# Antibody substitutions against an SCP2 domain-containing protein

The target is an SCP2 domain-containing protein from Oceanospirillales.

Target sequence: MKFRLLLIGLGFLMKRASSNNPAFIKKLEGKDMSFEISSDDGVCRAFRVKDNKVSSSGGQAKDPEFCLRFNTAEEGFKALTAKNAQLAFMKGIQDKTIRVEGNPMSLMWFQGIAGMVVPKKKKKKKKEAA

Starting antibody Fv, numbered sequentially along each chain: VH: EVQLQESGPSLVKPSQTLSLTCSVTGDSDFFKLWSWIRKFPGNKLEYMGYIFLGVITNYHPSLKSRISITRDTSKNQYYLQLNSVTTEDTATYYCAREPENYWGQGTSVTVSS VL: DIVLTQSPATLSVTPGDSVSLSCRASQSVGLDLHWYQQKSHESPRLLIKYAKELESGIPSRFSGSGSGTDFTLSINSVETEDFGMYFCQQIKSELLTFGGGTKLEIK

The predicted pose of the binder on its target:
């Protein structure tokens, strides 16, 4: 439940930033791609980047540049809201509870733009080092 | 500020393994590509490969059978091993961080009998 | 692999001339292309990032243009410190690659 809401919220924040945050819009320049964040227990959200805008929808992305997959929604929520996201991701990848498929350059780009829209203080949500 | 510095031998004999160290100060971010790049005497650059998240590597296809890039997180260092070198591996070797593109000063390695 | 072809291989000019250096990719890289300068005995220096963005501290006489497969680095009124090697690099694919380089030399 929390992980699904977190991803919906991230999609909303990125869509809004596409309209009103010049620094965020600059990071979208030249991008035409999709990516996917999911858990094996049924949460899946597709993100689409085109024409300097981000949109998202439930379900699988078509031809994603990368997929970020978690064994469970709970692990996905914990990793994305962790105080030290880089350590949580590194540990999860080593333990195979987090899987990254596709282009690591696109994942690094995603981390950067996610950091631009996530509130710094608790209560939330998706937080990654920028 | 991020700083990278290469260290290792300047002379290696053919068929030996070339081992280089990149020491990093000012950054321990695993969400970057930690790369090795070399410049040949004819002023050609070759991207040799990287390590990402301390465990994910990708290598130039021509080097894949004899290259290894590893990282020691406790020392903030990462390493290049290139096996079975020949005189064609004579080059200046650089470590670098992508995407922000910080480079070490480079270390010259000659492979010669 | 994405192959980058730079031309010309050598460009001989007089200080004050304006020049353009070409980089062509074997497949589209969008805007994911950087330009570097490398002078003798120095590490490469990033000049232009993402095809068109001038790196902080780089003189405004340098500019980049293009997208997709065809890219240009322009130097307006070459100065004596500009002579050296110029490389393009694509950062689109999982394996980054460099072009073969253009040597800018004094005529």
């Amino acid at each position: 439940m929390k992980f699904r809401l977190l991803l919906i919220g991230l999609g909303f924040l990125m869509k809004r930033a596409s309209s009103n945050n010049p620094a965020f819009i600059k990071k979208l320049e030249g991008k035409d791609m999709s990516f996917e964040i999911s858990s094996d227990d049924g949460v899946c959200r597709a993100f689409r980047v085109k024409d300097n805008k981000v949109s998202s929808s439930g379900g699988q992305a078509k031809d994603p540049e990368f997929c970020l997959r978690f064994n469970t929604a709970e692990e996905g929520f914990k990793a994305l809201t962790a105080k030290n996201a880089q350590l949580a991701f590194m540990k999860g990848i080593q333990d195979k509870t987090i899987r990254v498929e596709g282009n690591p350059m696109s994942l690094m780009w995603f981390q950067g733009i996610a950091g631009m829209v996530v509130p710094k203080k608790k209560k939330k949500k998706k937080k990654e080092a920028a | 500020e991020v700083q990278l510095q290469e260290s290792g031998p300047s002379l290696v004999k053919p068929s030996q393994t070339l081992s280089l160290t990149c020491s990093v100060t000012g950054d321990s971010d695993f969400f970057k590509l930690w790369s090795w790049i070399r410049k040949f005497p004819g002023n050609k650059l070759e991207y040799m490969g990287y390590i990402f998240l301390g465990v994910i590597t990708n290598y130039h296809p021509s080097l894949k059978s004899r290259i290894s890039i590893t990282r020691d997180t406790s020392k903030n260092q990462y390493y290049l091993q290139l096996n079975s070198v020949t005189t064609e591996d004579t080059a200046t070797y650089y470590c670098a961080r992508e995407p922000e593109n910080y480079w070490g000063q480079g270390t010259s390695v000659t492979v010669s009998s | 692999d994405i192959v980058l072809t730079q031309s010309p291989a050598t460009l001989s000019v007089t200080p004050g001339d304006s020049v353009s250096l070409s980089c062509r990719a074997s497949q589209s890289v969008g805007l994911d292309l950087h330009w570097y300068q490398q002078k003798s005995h120095e590490s490469p220096r990033l000049l232009i990032k993402y095809a068109k963005e001038l790196e902080s501290g780089i003189p405004s006489r340098f500019s980049g243009s293009g997208s997709g497969t065809d890219f240009t680095l322009s130097i307006n009124s070459v100065e004596t410190e500009d002579f050296g090697m110029y490389f393009c690099q694509q950062i689109k694919s999982e394996l980054l690659t460099f072009g073969g380089g253009t040597k800018l030399e004094i005529k």

However plausible, the structures and binding effects described here are computed, not measured.

## Light-chain K52S

Problem: Light-chain K52, in CDR-L2, makes no lasting contact with the target. In which direction, if any, does K52S change predicted binding?

Solution: Neither way, so the starting design stays. Serine also makes no lasting contact, which probably explains the tie.

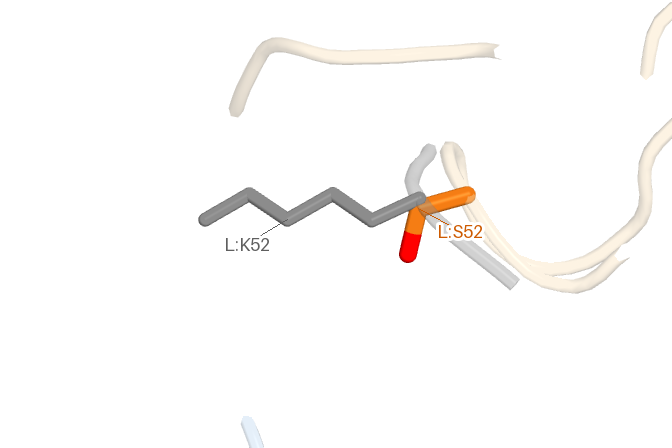
Light-chain K52S, old side chain gray and new orange, with no target residue (blue in close-ups) near enough to draw. Throughout, dashed lines are the polar contacts of just the one model drawn; the text goes by what most predictions agree on, which may be fewer bonds.

## Heavy-chain P99G, light-chain E94K

Problem: Heavy-chain P99 (CDR-H3) touches target M108. Light-chain E94 (CDR-L3) meets target N103 and P104, hydrogen-bonding to the N103 backbone. Which way does predicted binding move with P99G and E94K?

Solution: Upward, and both substitutions are kept. G99 loses its contact, while K94 touches the same residues without the hydrogen bond. The contacts do not explain the gain.

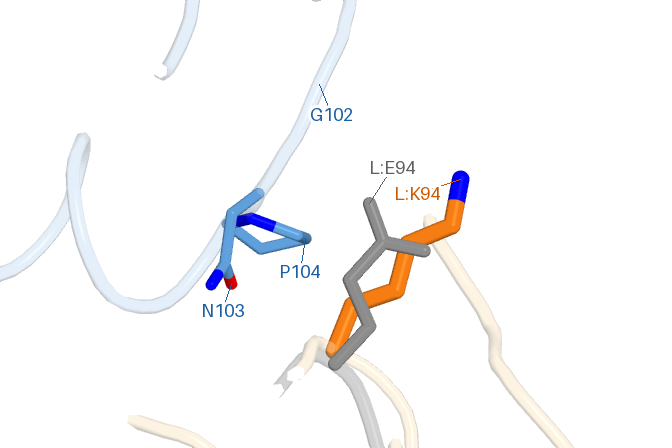
Light-chain E94K beside target G102, N103 and P104.

## Light-chain L31I and S93T

Problem: Light-chain L31 (CDR-L1) grazes target G30, and light-chain S93 grazes target N103 and M105. Should L31I with S93T be avoided?

Solution: No, the pair boosts predicted binding and carries forward. I31 rests against target G30 and K31, while T93 only brushes N103. Isoleucine's branching may suit this target loop, though neither substitution is tested alone.

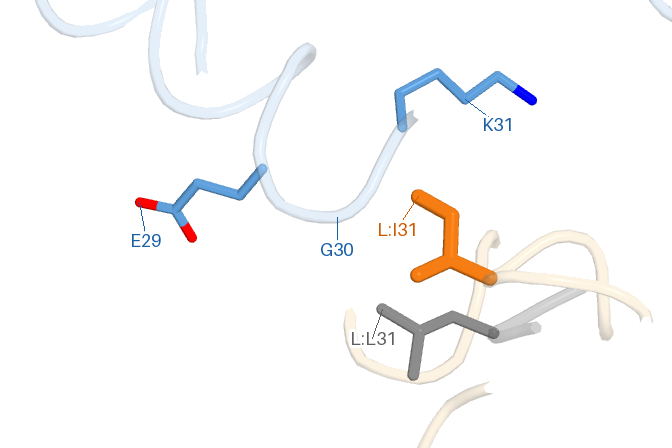
Light-chain L31I beside target E29, G30 and K31.

## Heavy-chain F30I, light-chain T93S

Problem: Heavy-chain F30 (CDR-H1) lies against target Q86 and M90, and light-chain T93 brushes target N103. What is expected of F30I with T93S?

Solution: Binding is likely comparable, and neither is kept. I30 preserves both contacts and adds a backbone hydrogen bond to target Q86, while S93 still brushes N103. An aromatic ring seems unnecessary against this helix.

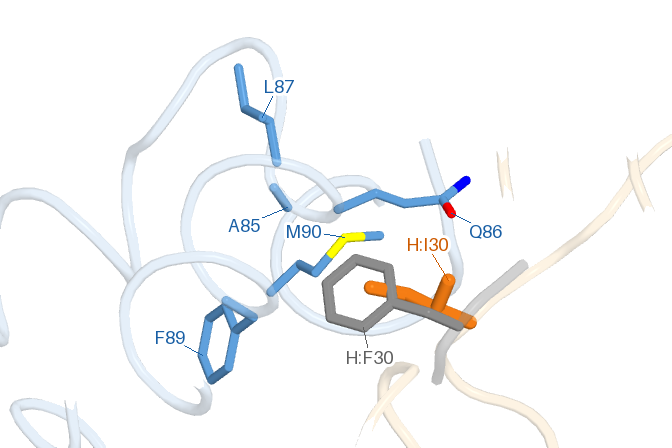
Heavy-chain F30I beside target Q86, F89 and M90.

## Light-chain I31L, K52S and K94R

Problem: Light-chain I31 touches target G30 and K31, light-chain K52 now forms a salt bridge with target E29, and light-chain K94 meets target N103. Would I31L, K52S and K94R bind differently from the best design so far?

Solution: Yes, more weakly in the prediction, so they are dropped. L31 merely grazes target G30, S52 loses the bridge, and R94 touches target P104 instead. A looser hold on the target's E29–K31 loop may be responsible.

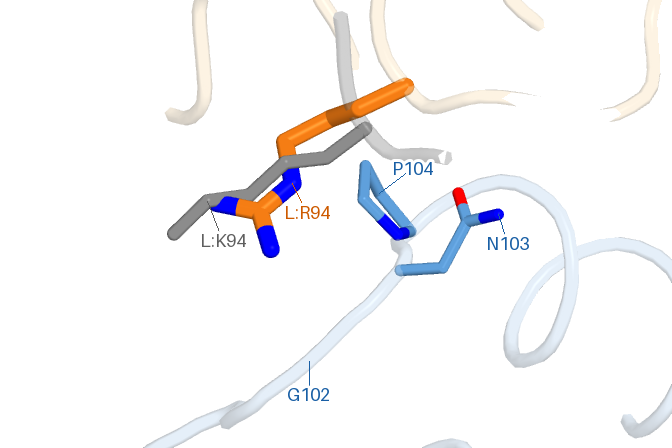
Light-chain K94R beside target G102, N103 and P104.

## Light-chain I31K and K94E

Problem: Light-chain I31 sits against target G30 and K31, and light-chain K94 against target N103. In which direction, if any, do I31K and K94E change predicted binding?

Solution: Sharply downward, and both are discarded. Light-chain K31 loses contact, perhaps repelled by the target's own K31. E94 regains target P104 and the hydrogen bond to the N103 backbone, yet the candidate still suffers. Either substitution could contribute.

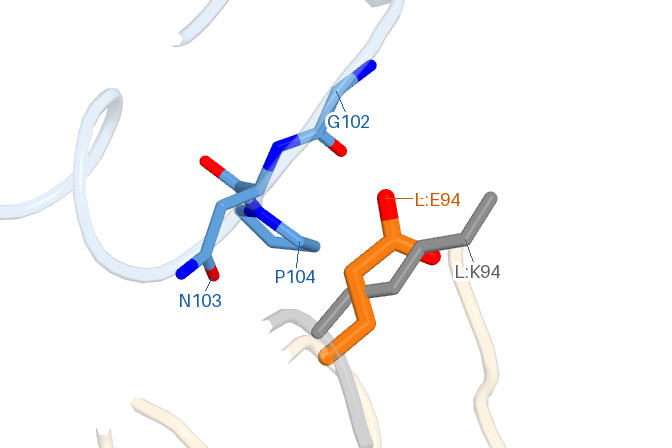
Light-chain K94E beside target G102, N103 and P104.

## Heavy-chain D29I, light-chain I91L

Problem: Heavy-chain D29 hydrogen-bonds to target Q86. Light-chain I91 touches target M105 and bonds through its backbone to target N103. Which way does predicted binding move with D29I and I91L?

Solution: Downward, so neither stays. I29 loses contact, L91 retains only target M105, and the antibody shifts position. Losing both hydrogen bonds is a plausible cause.

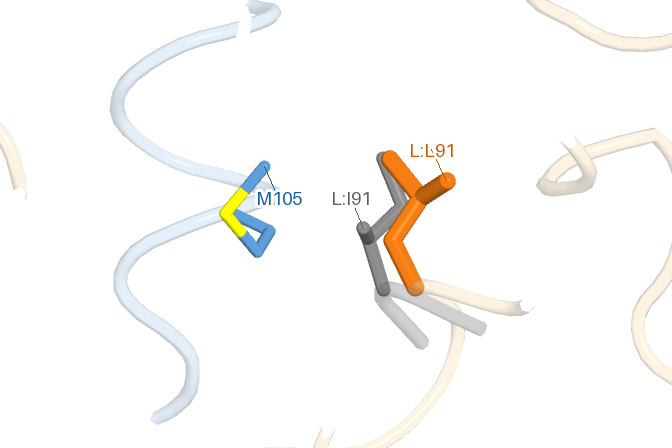
Light-chain I91L beside target M105.

## Heavy-chain L53K

Problem: Heavy-chain L53, in CDR-H2, leans on target I93. Should L53K be avoided?

Solution: Yes, predicted binding drops, so leucine stays. Lysine still reaches target I93, but probably pays for bringing a charge to a hydrophobic surface. Heavy-chain D29 also loses its hydrogen bond to target Q86.

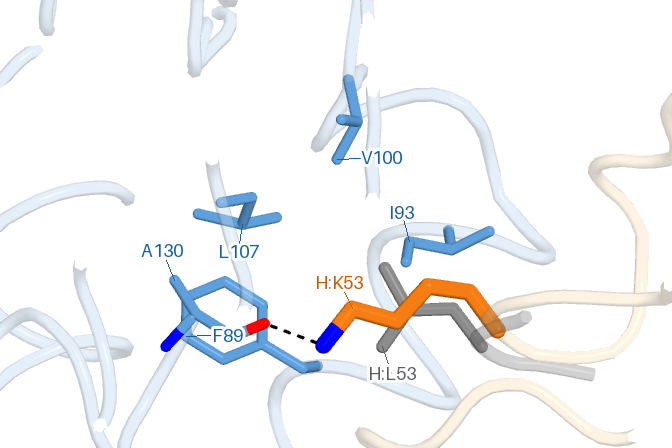
Heavy-chain L53K beside target F89, I93, V100 and L107.

## Heavy-chain S28A and F52E

Problem: Heavy-chain S28 has no lasting contact, while heavy-chain F52 nestles against target P104, L107 and M108. What is expected of S28A with F52E?

Solution: Binding is likely much impaired, and the candidate is set aside. A28 skims target Q86, and E52 only skims the ring's former partners. A carboxylate on this nonpolar patch is the likelier cause, although it is not isolated.

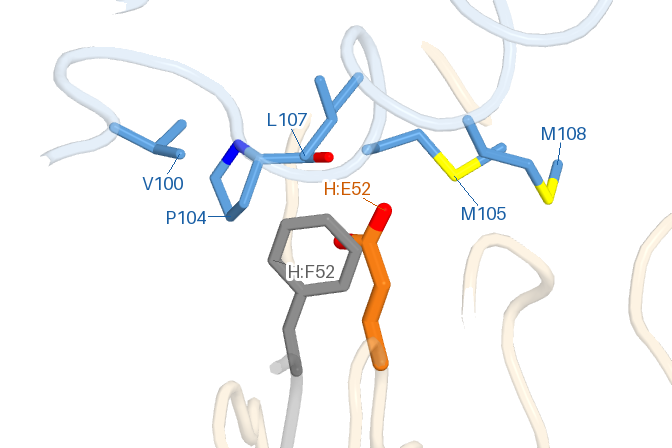
Heavy-chain F52E beside target P104, M105, L107 and M108.

## Light-chain L96Y

Problem: Light-chain L96, in CDR-L3, contacts target M105. Would L96Y bind differently from the best design so far?

Solution: Yes, more strongly in the prediction, and it is adopted. Tyrosine touches target N103 and M105 and hydrogen-bonds to N103 and the M105 backbone. Its ring apparently preserves nonpolar contact while its hydroxyl reaches polar partners that leucine cannot use.

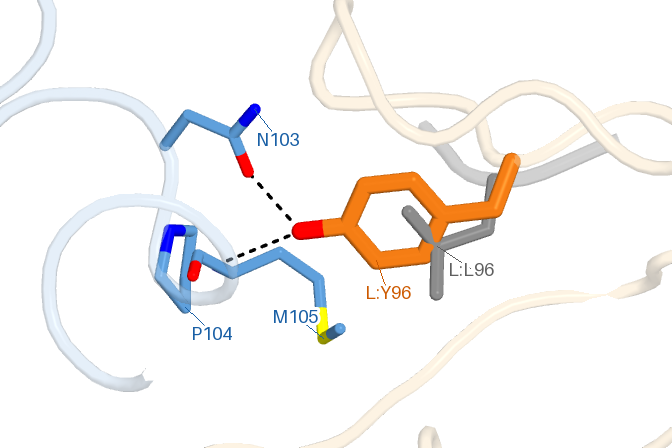
Light-chain L96Y beside target N103, P104 and M105.

## Light-chain V29I, G30S and K52D

Problem: Light-chain V29 and G30 make no lasting contact, while light-chain K52 pairs with target E29. In which direction, if any, do V29I, G30S and K52D change predicted binding?

Solution: Upward, and all three carry forward. I29 stays clear of the target, but S30 reaches target K31 and D32. D52 forms a salt bridge with target K26, despite the like charge of target E29 nearby. Broader loop contact and the new pairing may both help.

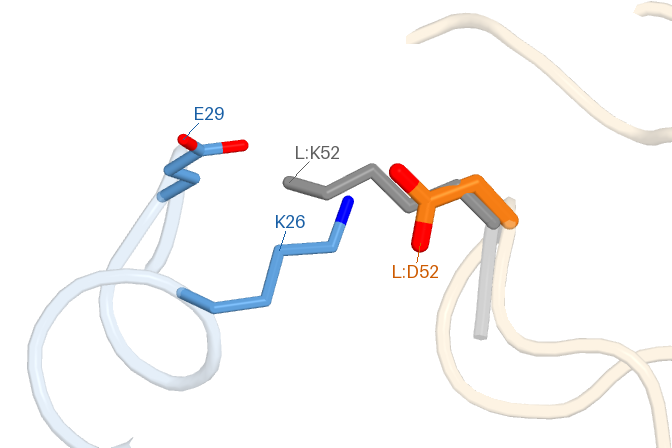
Light-chain K52D beside target K26 and E29.

## Light-chain Y96L

Problem: Light-chain Y96 touches and hydrogen-bonds to target N103 and M105. Which way does predicted binding move with Y96L?

Solution: Downward, so tyrosine stays. Leucine keeps only the nonpolar contact with target M105, and light-chain D52 loses its bridge to target K26. This reversal supports the value of tyrosine's hydrogen bonds.

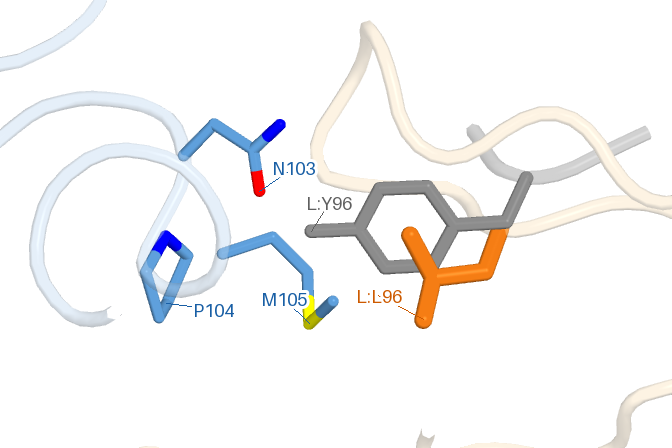
Light-chain Y96L beside target N103, P104 and M105.

## Light-chain I31F and Y96Q

Problem: Light-chain I31 rests on target G30 and K31, and light-chain Y96 bonds to target N103 and M105. Should I31F with Y96Q be avoided?

Solution: Yes, predicted binding drops steeply, and neither is kept. F31 touches target E29 and G30, Q96 hardly reaches target M105, and the antibody shifts, with light-chain S30 losing its contacts. Phenylalanine may be too bulky, and glutamine seems unable to stand in for tyrosine.

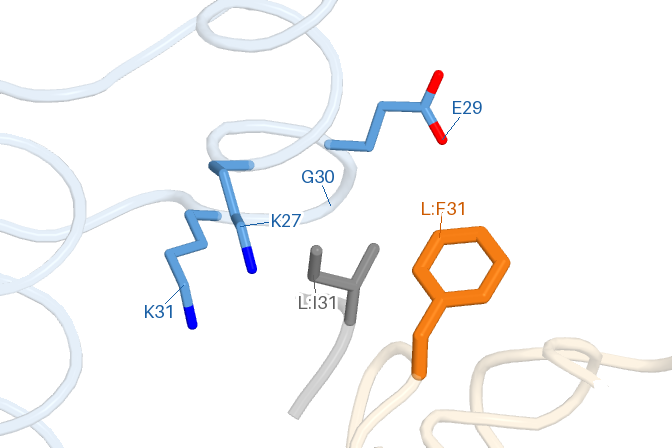
Light-chain I31F beside target K27, E29, G30 and K31.

## Heavy-chain L53G, light-chain Y50W

Problem: Heavy-chain L53 touches target I93, and light-chain Y50 (CDR-L2) touches target W109. What is expected of L53G with Y50W?

Solution: Binding is likely comparable, so the best design so far stands. G53 only brushes target I93 and Q94, but heavy-chain V55 and I56 pick up I93. W50 adds target M105 to its W109 contact. Gains and losses may cancel.

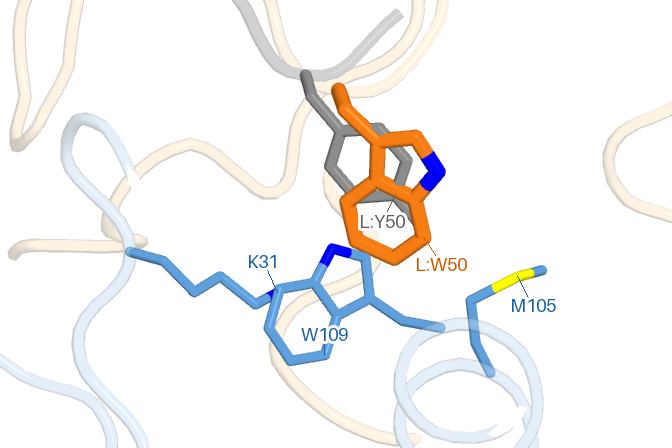
Light-chain Y50W beside target K31, M105 and W109.

## The resulting design

The best design overall carries heavy-chain P99G and light-chain V29I, G30S, L31I, K52D, S93T, E94K and L96Y. It is predicted to bind far better than the start, with a confidently modelled interface.

Final sequence: VH: EVQLQESGPSLVKPSQTLSLTCSVTGDSDFFKLWSWIRKFPGNKLEYMGYIFLGVITNYHPSLKSRISITRDTSKNQYYLQLNSVTTEDTATYYCAREGENYWGQGTSVTVSS VL: DIVLTQSPATLSVTPGDSVSLSCRASQSISIDLHWYQQKSHESPRLLIKYADELESGIPSRFSGSGSGTDFTLSINSVETEDFGMYFCQQIKTKLYTFGGGTKLEIK

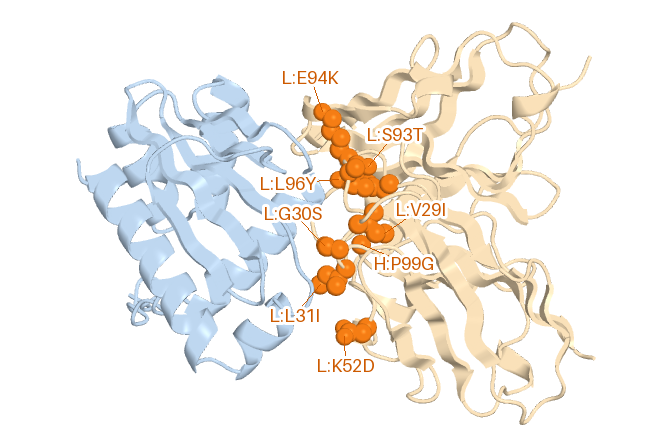
The final complex, target pale blue and binder pale orange, with side chains that differ from the start as orange spheres.

## What this target wants

The predictions favor hydrophobic heavy-chain side chains on the target's helices: F52 against P104 and L107, L33 against P104 and M105, F31 against Q86 and F89, and phenylalanine or isoleucine at position 30 against M90.

In the light chain, they favor Y96 and I91 at target N103 and M105, with the tyrosine best supported because it is tested alone. Light-chain S30 and I31 at the target's G30–D32 loop, and K94 at N103, also appear helpful, though each arrives with other substitutions. Salt bridges complete the modelled interface: light-chain D32, D52, E53 and K92 pair with target K31, K26, K27 and E65, respectively.

The predictions argue against glutamate at heavy-chain 52, lysine at heavy-chain 53, and giving up light-chain Y96. Candidates that replace light-chain I31, or heavy-chain D29 together with light-chain I91, also fare worse.